Designing an antibody Fv against a clostridial winged helix-turn-helix regulator

The target is a winged helix-turn-helix transcriptional regulator from Clostridia, or possibly one domain of it.

Target sequence: MNMYRKSLISEKQVTGVTEKVTGIEAKILELISNDPAITTSKLANMLFVTRKTISTHMKIMKKNNVIERIGSDRKGYWKIL

Starting Fv, numbered sequentially along each chain: VH: QVQLVQSGAELKKPGSSVKVSCKASGYTFTDHIMNWVKQAPGQGLEWIGRIDPEDGETHYNQDFKDKATLTVDKSTNTAYMELSSLRSEDTAVYYCARQYTVAFDDWGQGTLVTVSS VL: DIQMTQSPSTLSASVGDRVTITCKASENIDNRLSWYQQKPGKAPKLLIYGASYLHTGVPSRFSGSGSGTDFTLTISSLQPDDFATYYCGQADDDSATFGQGTKVEVK

Predicted structure:
Amino acid sequence: MNMYRKSLISEKQVTGVTEKVTGIEAKILELISNDPAITTSKLANMLFVTRKTISTHMKIMKKNNVIERIGSDRKGYWKIL
Amino acid sequence: QVQLVQSGAELKKPGSSVKVSCKASGYTFTDHIMNWVKQAPGQGLEWIGRIDPEDGETHYNQDFKDKATLTVDKSTNTAYMELSSLRSEDTAVYYCARQYTVAFDDWGQGTLVTVSS
Amino acid sequence: DIQMTQSPSTLSASVGDRVTITCKASENIDNRLSWYQQKPGKAPKLLIYGASYLHTGVPSRFSGSGSGTDFTLTISSLQPDDFATYYCGQADDDSATFGQGTKVEVK
Repeated sequence: MNMYRKSLISEKQVTGVTEKVTGIEAKILELISNDPAITTSKLANMLFVTRKTISTHMKIMKKNNVIERIGSDRKGYWKIL
Repeated sequence: QVQLVQSGAELKKPGSSVKVSCKASGYTFTDHIMNWVKQAPGQGLEWIGRIDPEDGETHYNQDFKDKATLTVDKSTNTAYMELSSLRSEDTAVYYCARQYTVAFDDWGQGTLVTVSS
Repeated sequence: DIQMTQSPSTLSASVGDRVTITCKASENIDNRLSWYQQKPGKAPKLLIYGASYLHTGVPSRFSGSGSGTDFTLTISSLQPDDFATYYCGQADDDSATFGQGTKVEVK
């Protein structure tokens, strides 16, 4: 439901980054922008993919300097670069 | 494009074993789960198990845990399923299937294994 | 194990018909339902995942709906290429199960 009501700021931010990411990576970034502390399990459930698929794409985005983990793996959050 | 190419048909005697291969291309092999599915003649689809090619971790349908063994060779981008102690009810087409979504997104062409005397 | 029950088992239809196939899960699977098409001698082909999302390259005459335990695949106007067997399925990290299949054949 939230995807029908994207804010102009959220859509603009995702659009600017999506030139360097795959389609699912753009959806992950949108969810991170709304909830920076979102878990991989919740991302998998919301996007209808395996947890393996989520962790793979987040690893790729980290390697490509699209996102950065701030703080610990358990208490941290994702920053969009 | 994703391709899964399976080994050719096998004719086997009861009590023997068979190893079916599934060579992946078009994606990074270790990034996605590989599943195996059985389809007996005229029957529906039955899940056998799955393997994470990155670390070799497996999960099996309880009905196949003593029948099937799943492995991978990362150097050749190939998944394997070995069936042991073959019986006539093991006659089927066996598929590998790559899982990207919650579904089985890409399928191999199938390998017919026939078990007869 | 989650049991998936399809109906009908066989369906006779003509080109142009609206075709509806149902799938019932034995327990709540939210929207984690997929639909596959299979033609004789061919591997299954993913049509829909997440109950309603069309897989890449699937014609828009295919649609899926439902959540929880009750799901529907609809073909809005049956084409000659659509005579096939259809399976629903569900999967999580540890397991997968399929419905028994629905054969859509020429009337």

Every structure and binding effect described here is computed, and none is measured.

The first mutant, heavy-chain Val102→Tyr, leaves predicted binding about level. In CDR-H3, valine forms a main-chain hydrogen bond with target Phe48 and rests against Phe48 and Val49. Tyrosine keeps all this and also reaches target Ala44 and Thr50, to no evident gain. The starting design remains the template, the best design so far, on which each new swap is made.

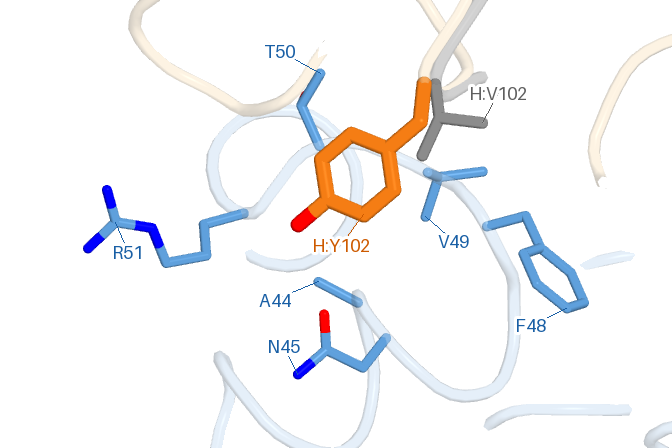
Heavy-chain Val102→Tyr near target Ala44, Phe48, Val49 and Thr50, with the old side chain gray, the new one orange and the target blue. Throughout, dashed lines are the polar contacts of just the one model drawn; the text follows the consensus of the predictions, so the two can differ.

Heavy-chain Val102→Arg is predicted to be harmless, and is not kept. Arginine hydrogen-bonds to target Asn45 and the Val49 backbone, but gives up packing on Phe48 and brings its positive charge near target Arg51. The main-chain bond to Phe48 survives with valine, tyrosine and arginine alike, which may explain the tolerance here.

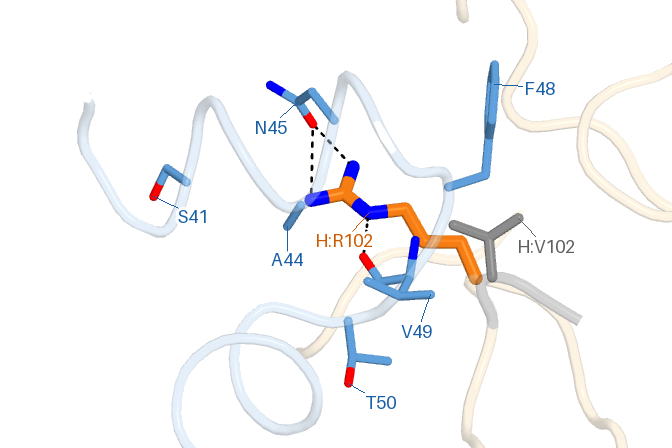
Heavy-chain Val102→Arg near target Asn45, Phe48 and Val49.

With light-chain Asp93→Asn, computed binding hardly moves, and the template stands. This CDR-L3 residue loses its salt bridge to target Arg51 but still lies against it, in a shifted pose. The charge pair appears dispensable at this stage.

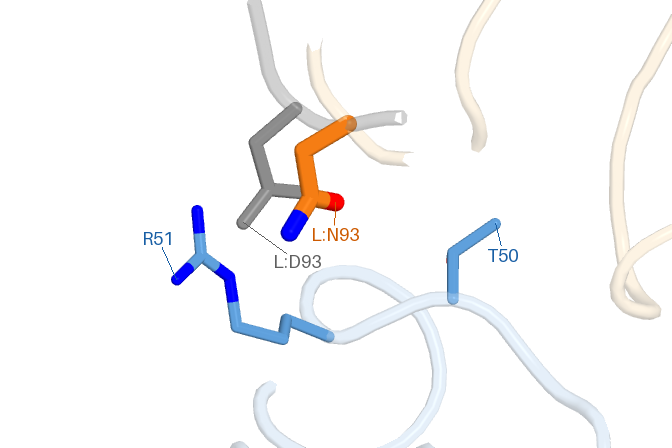
Light-chain Asp93→Asn beside target Thr50 and Arg51.

Heavy-chain Tyr100→Asp scores below the template. The CDR-H3 tyrosine covers target Val49 and Thr53, hydrogen-bonds to His57 and binds Thr53 through its backbone. The mutant cannot be placed reliably, so its contacts are unknown, but a charged group may be a poor substitute for a ring on this surface.

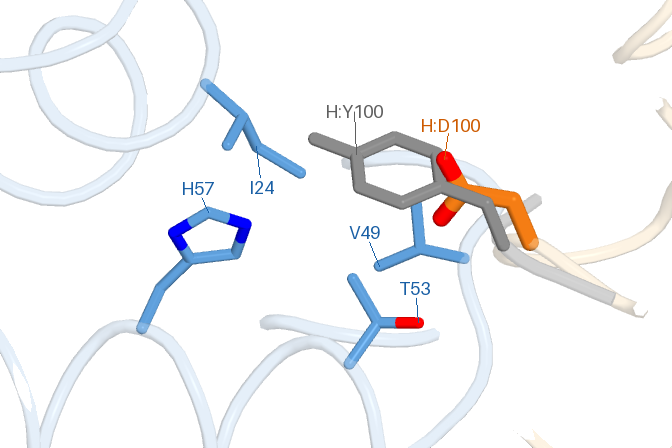
Heavy-chain Tyr100→Asp, laid onto the template's pose, near target Val49, Thr53 and His57.

Heavy-chain Ile33→Glu makes no real difference to predicted binding and is dropped. Both side chains lean on target Lys52 from CDR-H1, and glutamate forms no salt bridge despite its complementary charge. Neighboring heavy-chain His32 gains packing and a hydrogen bond at target Thr53, without net benefit.

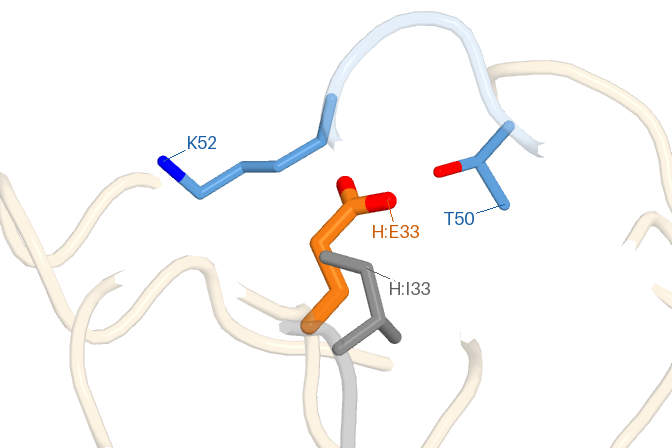
Heavy-chain Ile33→Glu beside target Thr50 and Lys52.

For heavy-chain Thr101→Gly, predicted binding is far weaker. Threonine only grazes target Phe48, Val49 and Thr50, and the mutant's pose is uncertain, so contacts do not explain the loss. Glycine's flexibility may unsettle CDR-H3, which binds the target through main-chain groups on either side.

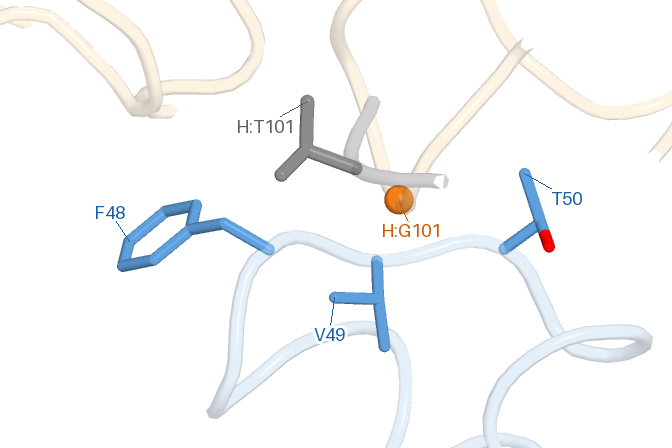
Heavy-chain Thr101→Gly, laid onto the template's pose, near target Phe48, Val49 and Thr50.

Light-chain Gly50→Asp is predicted to be harmful. The CDR-L2 glycine just brushes target Phe48, which is held by light-chain Asn31, Tyr49 and Tyr53. No dependable pose emerges, but an added carboxylate could crowd this nonpolar ring.

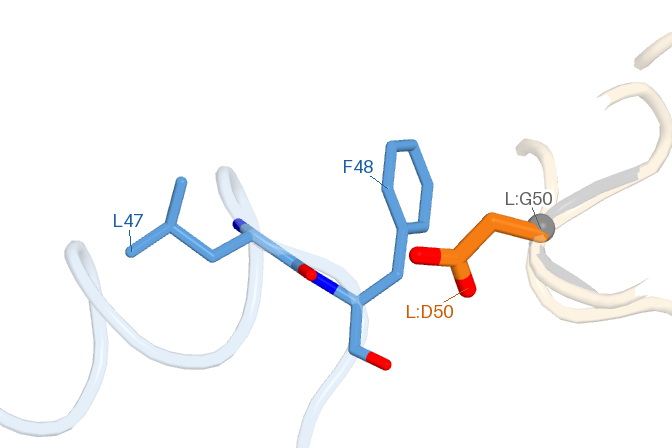
Light-chain Gly50→Asp, laid onto the template's pose, near target Leu47 and Phe48.

Computed binding goes down with heavy-chain Glu54→Tyr. From CDR-H2, glutamate forms salt bridges with target Lys52 and Lys59, which a neutral tyrosine cannot reproduce. That loss is the likely cause, although the mutant's placement is too uncertain to inspect.

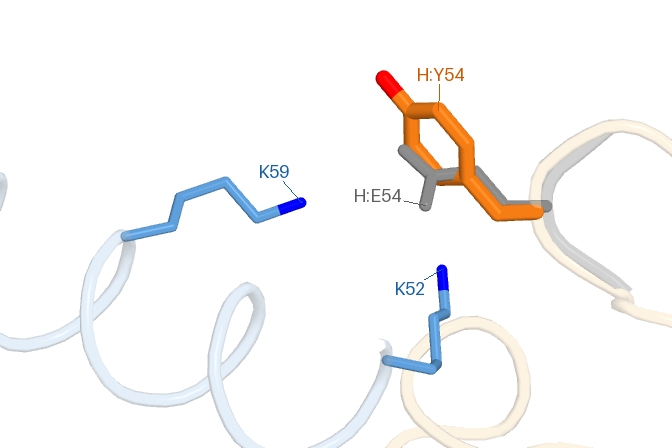
Heavy-chain Glu54→Tyr, laid onto the template's pose, near target Lys52 and Lys59.

Heavy-chain Tyr100→Val scores above the template and replaces it. The ring's packing and its hydrogen bond to target His57 disappear, while the backbone keeps its bond to Thr53 and adds one to the main chain of Thr50. A compact, nonpolar, β-branched residue may let the loop settle against the target in a way that neither tyrosine nor aspartate does.

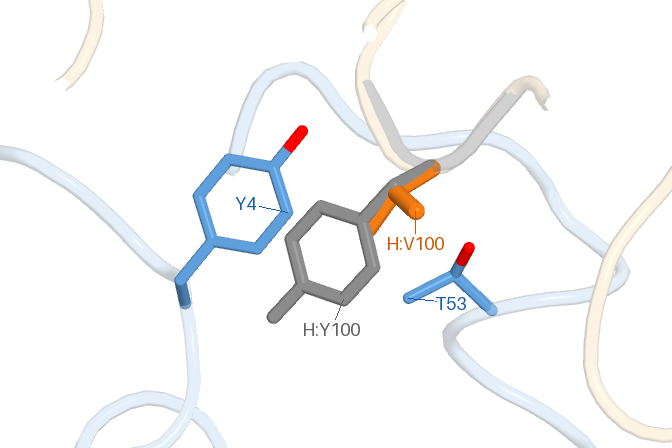
Heavy-chain Tyr100→Val, with the old binder laid onto the new pose, near target Tyr4 and Thr53.

With light-chain Arg32→Leu, predicted binding is weaker. In the new template, this CDR-L1 arginine hydrogen-bonds to target Asn45. Leucine cannot do so, and its nonpolar contact with Phe48 apparently fails to compensate.

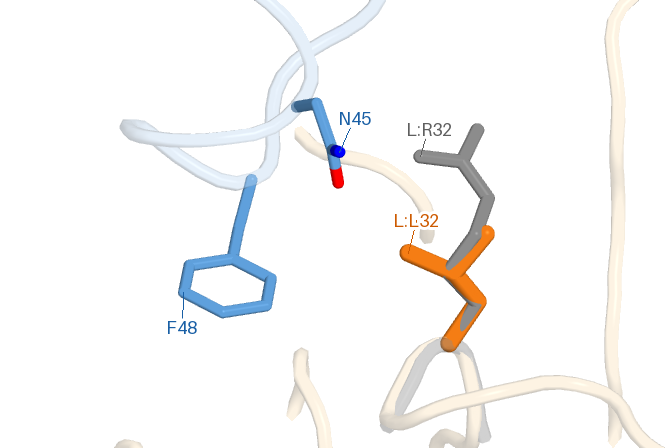
Light-chain Arg32→Leu beside target Asn45 and Phe48.

The heavy-chain Thr101→Ile mutant scores far below the template. Threonine's light touch on target Phe48, Val49 and Thr50 again offers little explanation, and the mutant has no trustworthy pose. Isoleucine retains the β-branch but is larger and, like glycine, lacks a hydroxyl. The loop may therefore depend on threonine's particular size or polarity.

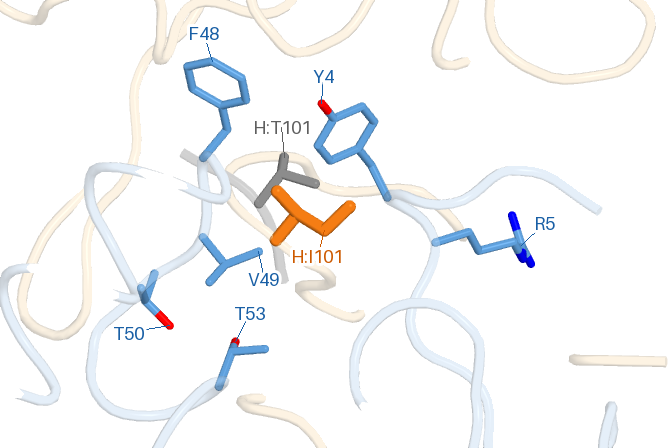
Heavy-chain Thr101→Ile near target Phe48, Val49, Thr50 and Thr53.

Light-chain Arg32→Gln lowers computed binding. Glutamine can donate hydrogen bonds, but it is shorter than arginine and only skims target Asn45 and Phe48. Together with the leucine mutant, this suggests that reaching Asn45 matters in this template.

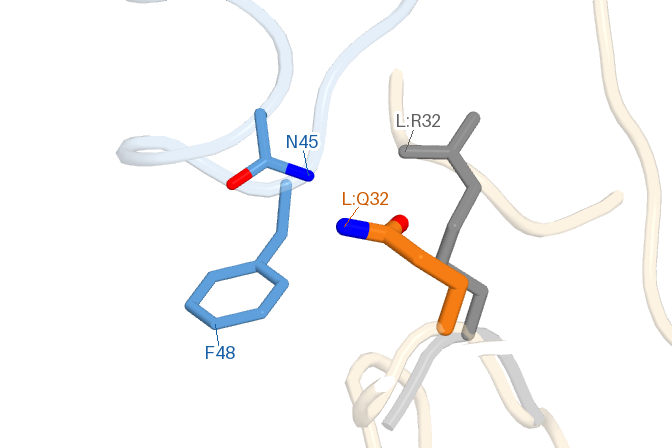
Light-chain Arg32→Gln beside target Asn45 and Phe48.

Predicted binding is far stronger with heavy-chain His32→Tyr, and this mutant becomes the template. In CDR-H1, histidine packs against target Thr53 and hydrogen-bonds to it. Tyrosine keeps the packing but, being longer, bonds to His57 instead. It plausibly supplies the ring and hydroxyl that this part of the target helix lost when heavy-chain Tyr100 became valine.

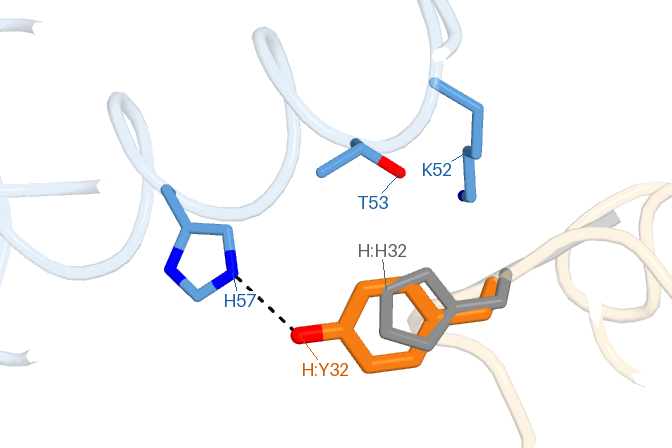
Heavy-chain His32→Tyr near target Lys52, Thr53 and His57.

Heavy-chain Ile33→Tyr is predicted to be helpful and is carried into the template. Where isoleucine meets only target Lys52, the broad ring spans Thr50 as well. The pose shifts, and light-chain Asp93 gains a hydrogen bond to the Lys52 backbone, so the benefit may come from both wider packing and a reseated Fv.

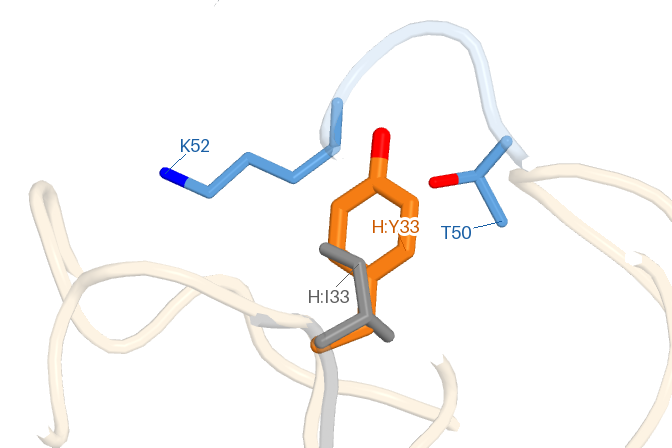
Heavy-chain Ile33→Tyr, with the old binder laid onto the new pose, beside target Thr50 and Lys52.

Computed binding goes down sharply with heavy-chain Val100→Ser. The backbone still binds target Thr53, but the main-chain bond to Thr50 is lost and the pose moves. Smallness alone is evidently not enough. Valine's branched, nonpolar side chain probably helps position the backbone.

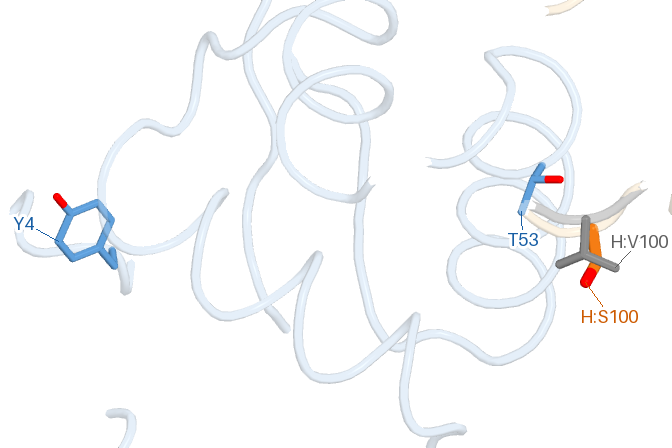
Heavy-chain Val100→Ser near target Tyr4 and Thr53.

Heavy-chain Asp31→Asn scores about the same as the template, which stays in place. Either residue sits against target Thr56 and hydrogen-bonds to it through the CDR-H1 backbone. Neither interaction needs a negative charge.

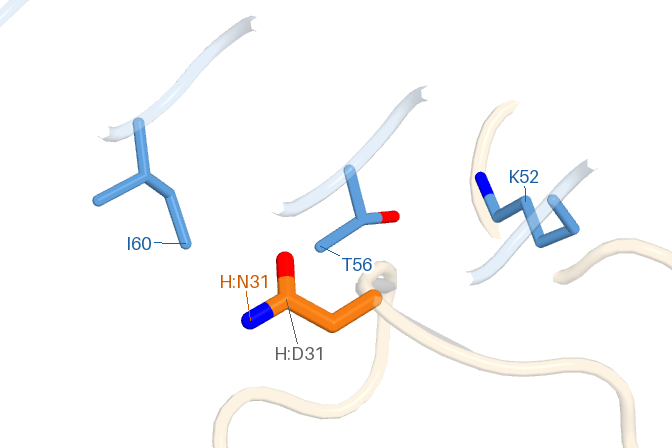
Heavy-chain Asp31→Asn near target Lys52, Thr56 and Ile60.

The swap heavy-chain Tyr33→Leu is predicted to be harmless, though it offers no reason to change the template. Leucine covers target Thr50 and Lys52 just as tyrosine does, so neither aromaticity nor the hydroxyl seems essential.

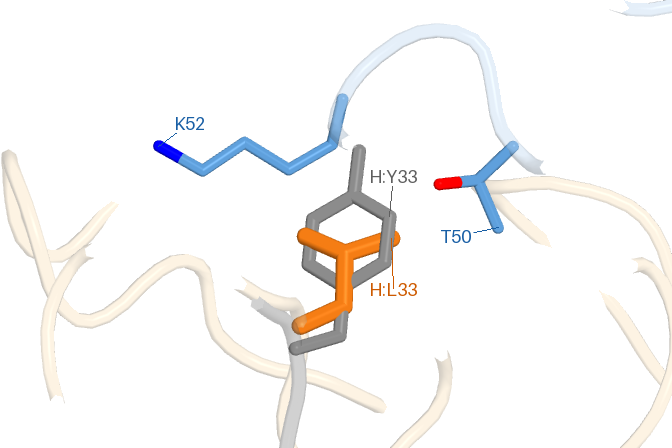
Heavy-chain Tyr33→Leu beside target Thr50 and Lys52.

Heavy-chain Tyr33→Gln gives weaker predicted binding. Glutamine retains target Lys52 but loses Thr50, while light-chain Asp93 loses its packing on Thr50 and Arg51 and its bond to the Arg51 backbone. Isoleucine, glutamate and glutamine all miss Thr50, whereas tyrosine and leucine reach it, which points to that contact as the useful feature.

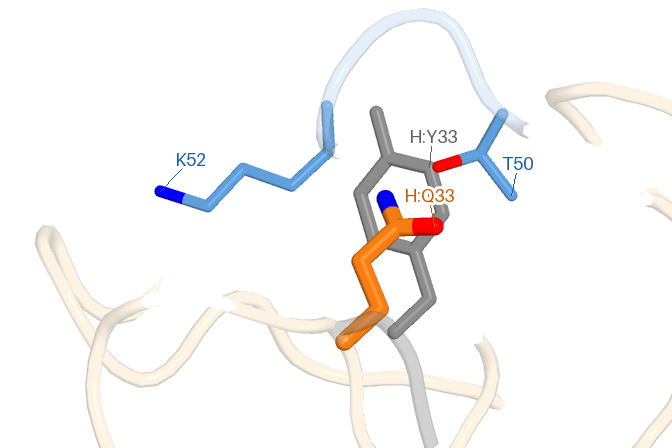
Heavy-chain Tyr33→Gln beside target Thr50 and Lys52.

The best design overall carries heavy-chain His32→Tyr/Ile33→Tyr/Tyr100→Val and an unchanged light chain. It scores far above the starting Fv, with a confidently modelled interface.

Final sequence: VH: QVQLVQSGAELKKPGSSVKVSCKASGYTFTDYYMNWVKQAPGQGLEWIGRIDPEDGETHYNQDFKDKATLTVDKSTNTAYMELSSLRSEDTAVYYCARQVTVAFDDWGQGTLVTVSS VL: DIQMTQSPSTLSASVGDRVTITCKASENIDNRLSWYQQKPGKAPKLLIYGASYLHTGVPSRFSGSGSGTDFTLTISSLQPDDFATYYCGQADDDSATFGQGTKVEVK

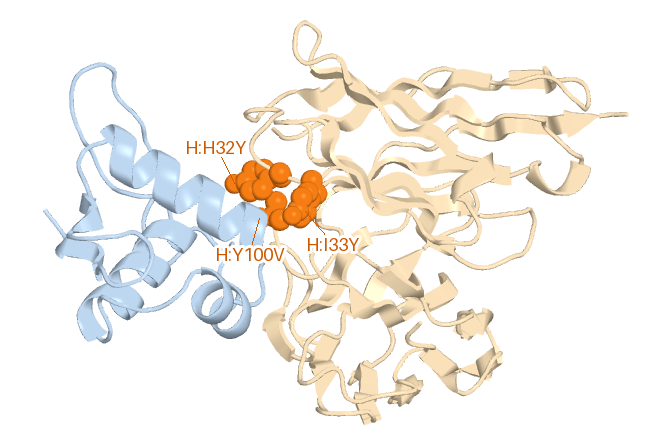
The final complex, with the target pale blue, the binder pale orange and the side chains that differ from the start as orange spheres.

The predictions favor a binder that grips the target's Phe48–Thr50 loop and the helix that follows. Along the loop, they favor main-chain pairing from heavy-chain positions 100 and 102, with valine at 100, threonine at 101 and considerable freedom at 102. Target Phe48 is held by light-chain Asn31, Tyr49 and Tyr53, with glycine preferred to aspartate at light-chain 50. Arginine is the best residue tried at light-chain 32, although its bond to Asn45 is not among the final contacts.

Along the helix, they favor tyrosine at heavy-chain 32, covering target Thr53 and reaching His57, and tyrosine or leucine at 33, spanning Thr50 and Lys52. The backbone of heavy-chain 30 and 31 binds target Lys52 and Thr56. Acidic residues meet the basic ones: heavy-chain Asp52 and Glu54 pair with Lys52, Glu54 also with Lys59, and light-chain Asp93 and Asp94 with Arg51, though the charge on Asp93 is dispensable in the starting design.

The swaps to avoid, by these predictions, are aspartate or serine at heavy-chain 100, glycine or isoleucine at 101, glutamine at 33 and tyrosine at 54, along with aspartate at light-chain 50 and leucine or glutamine at light-chain 32.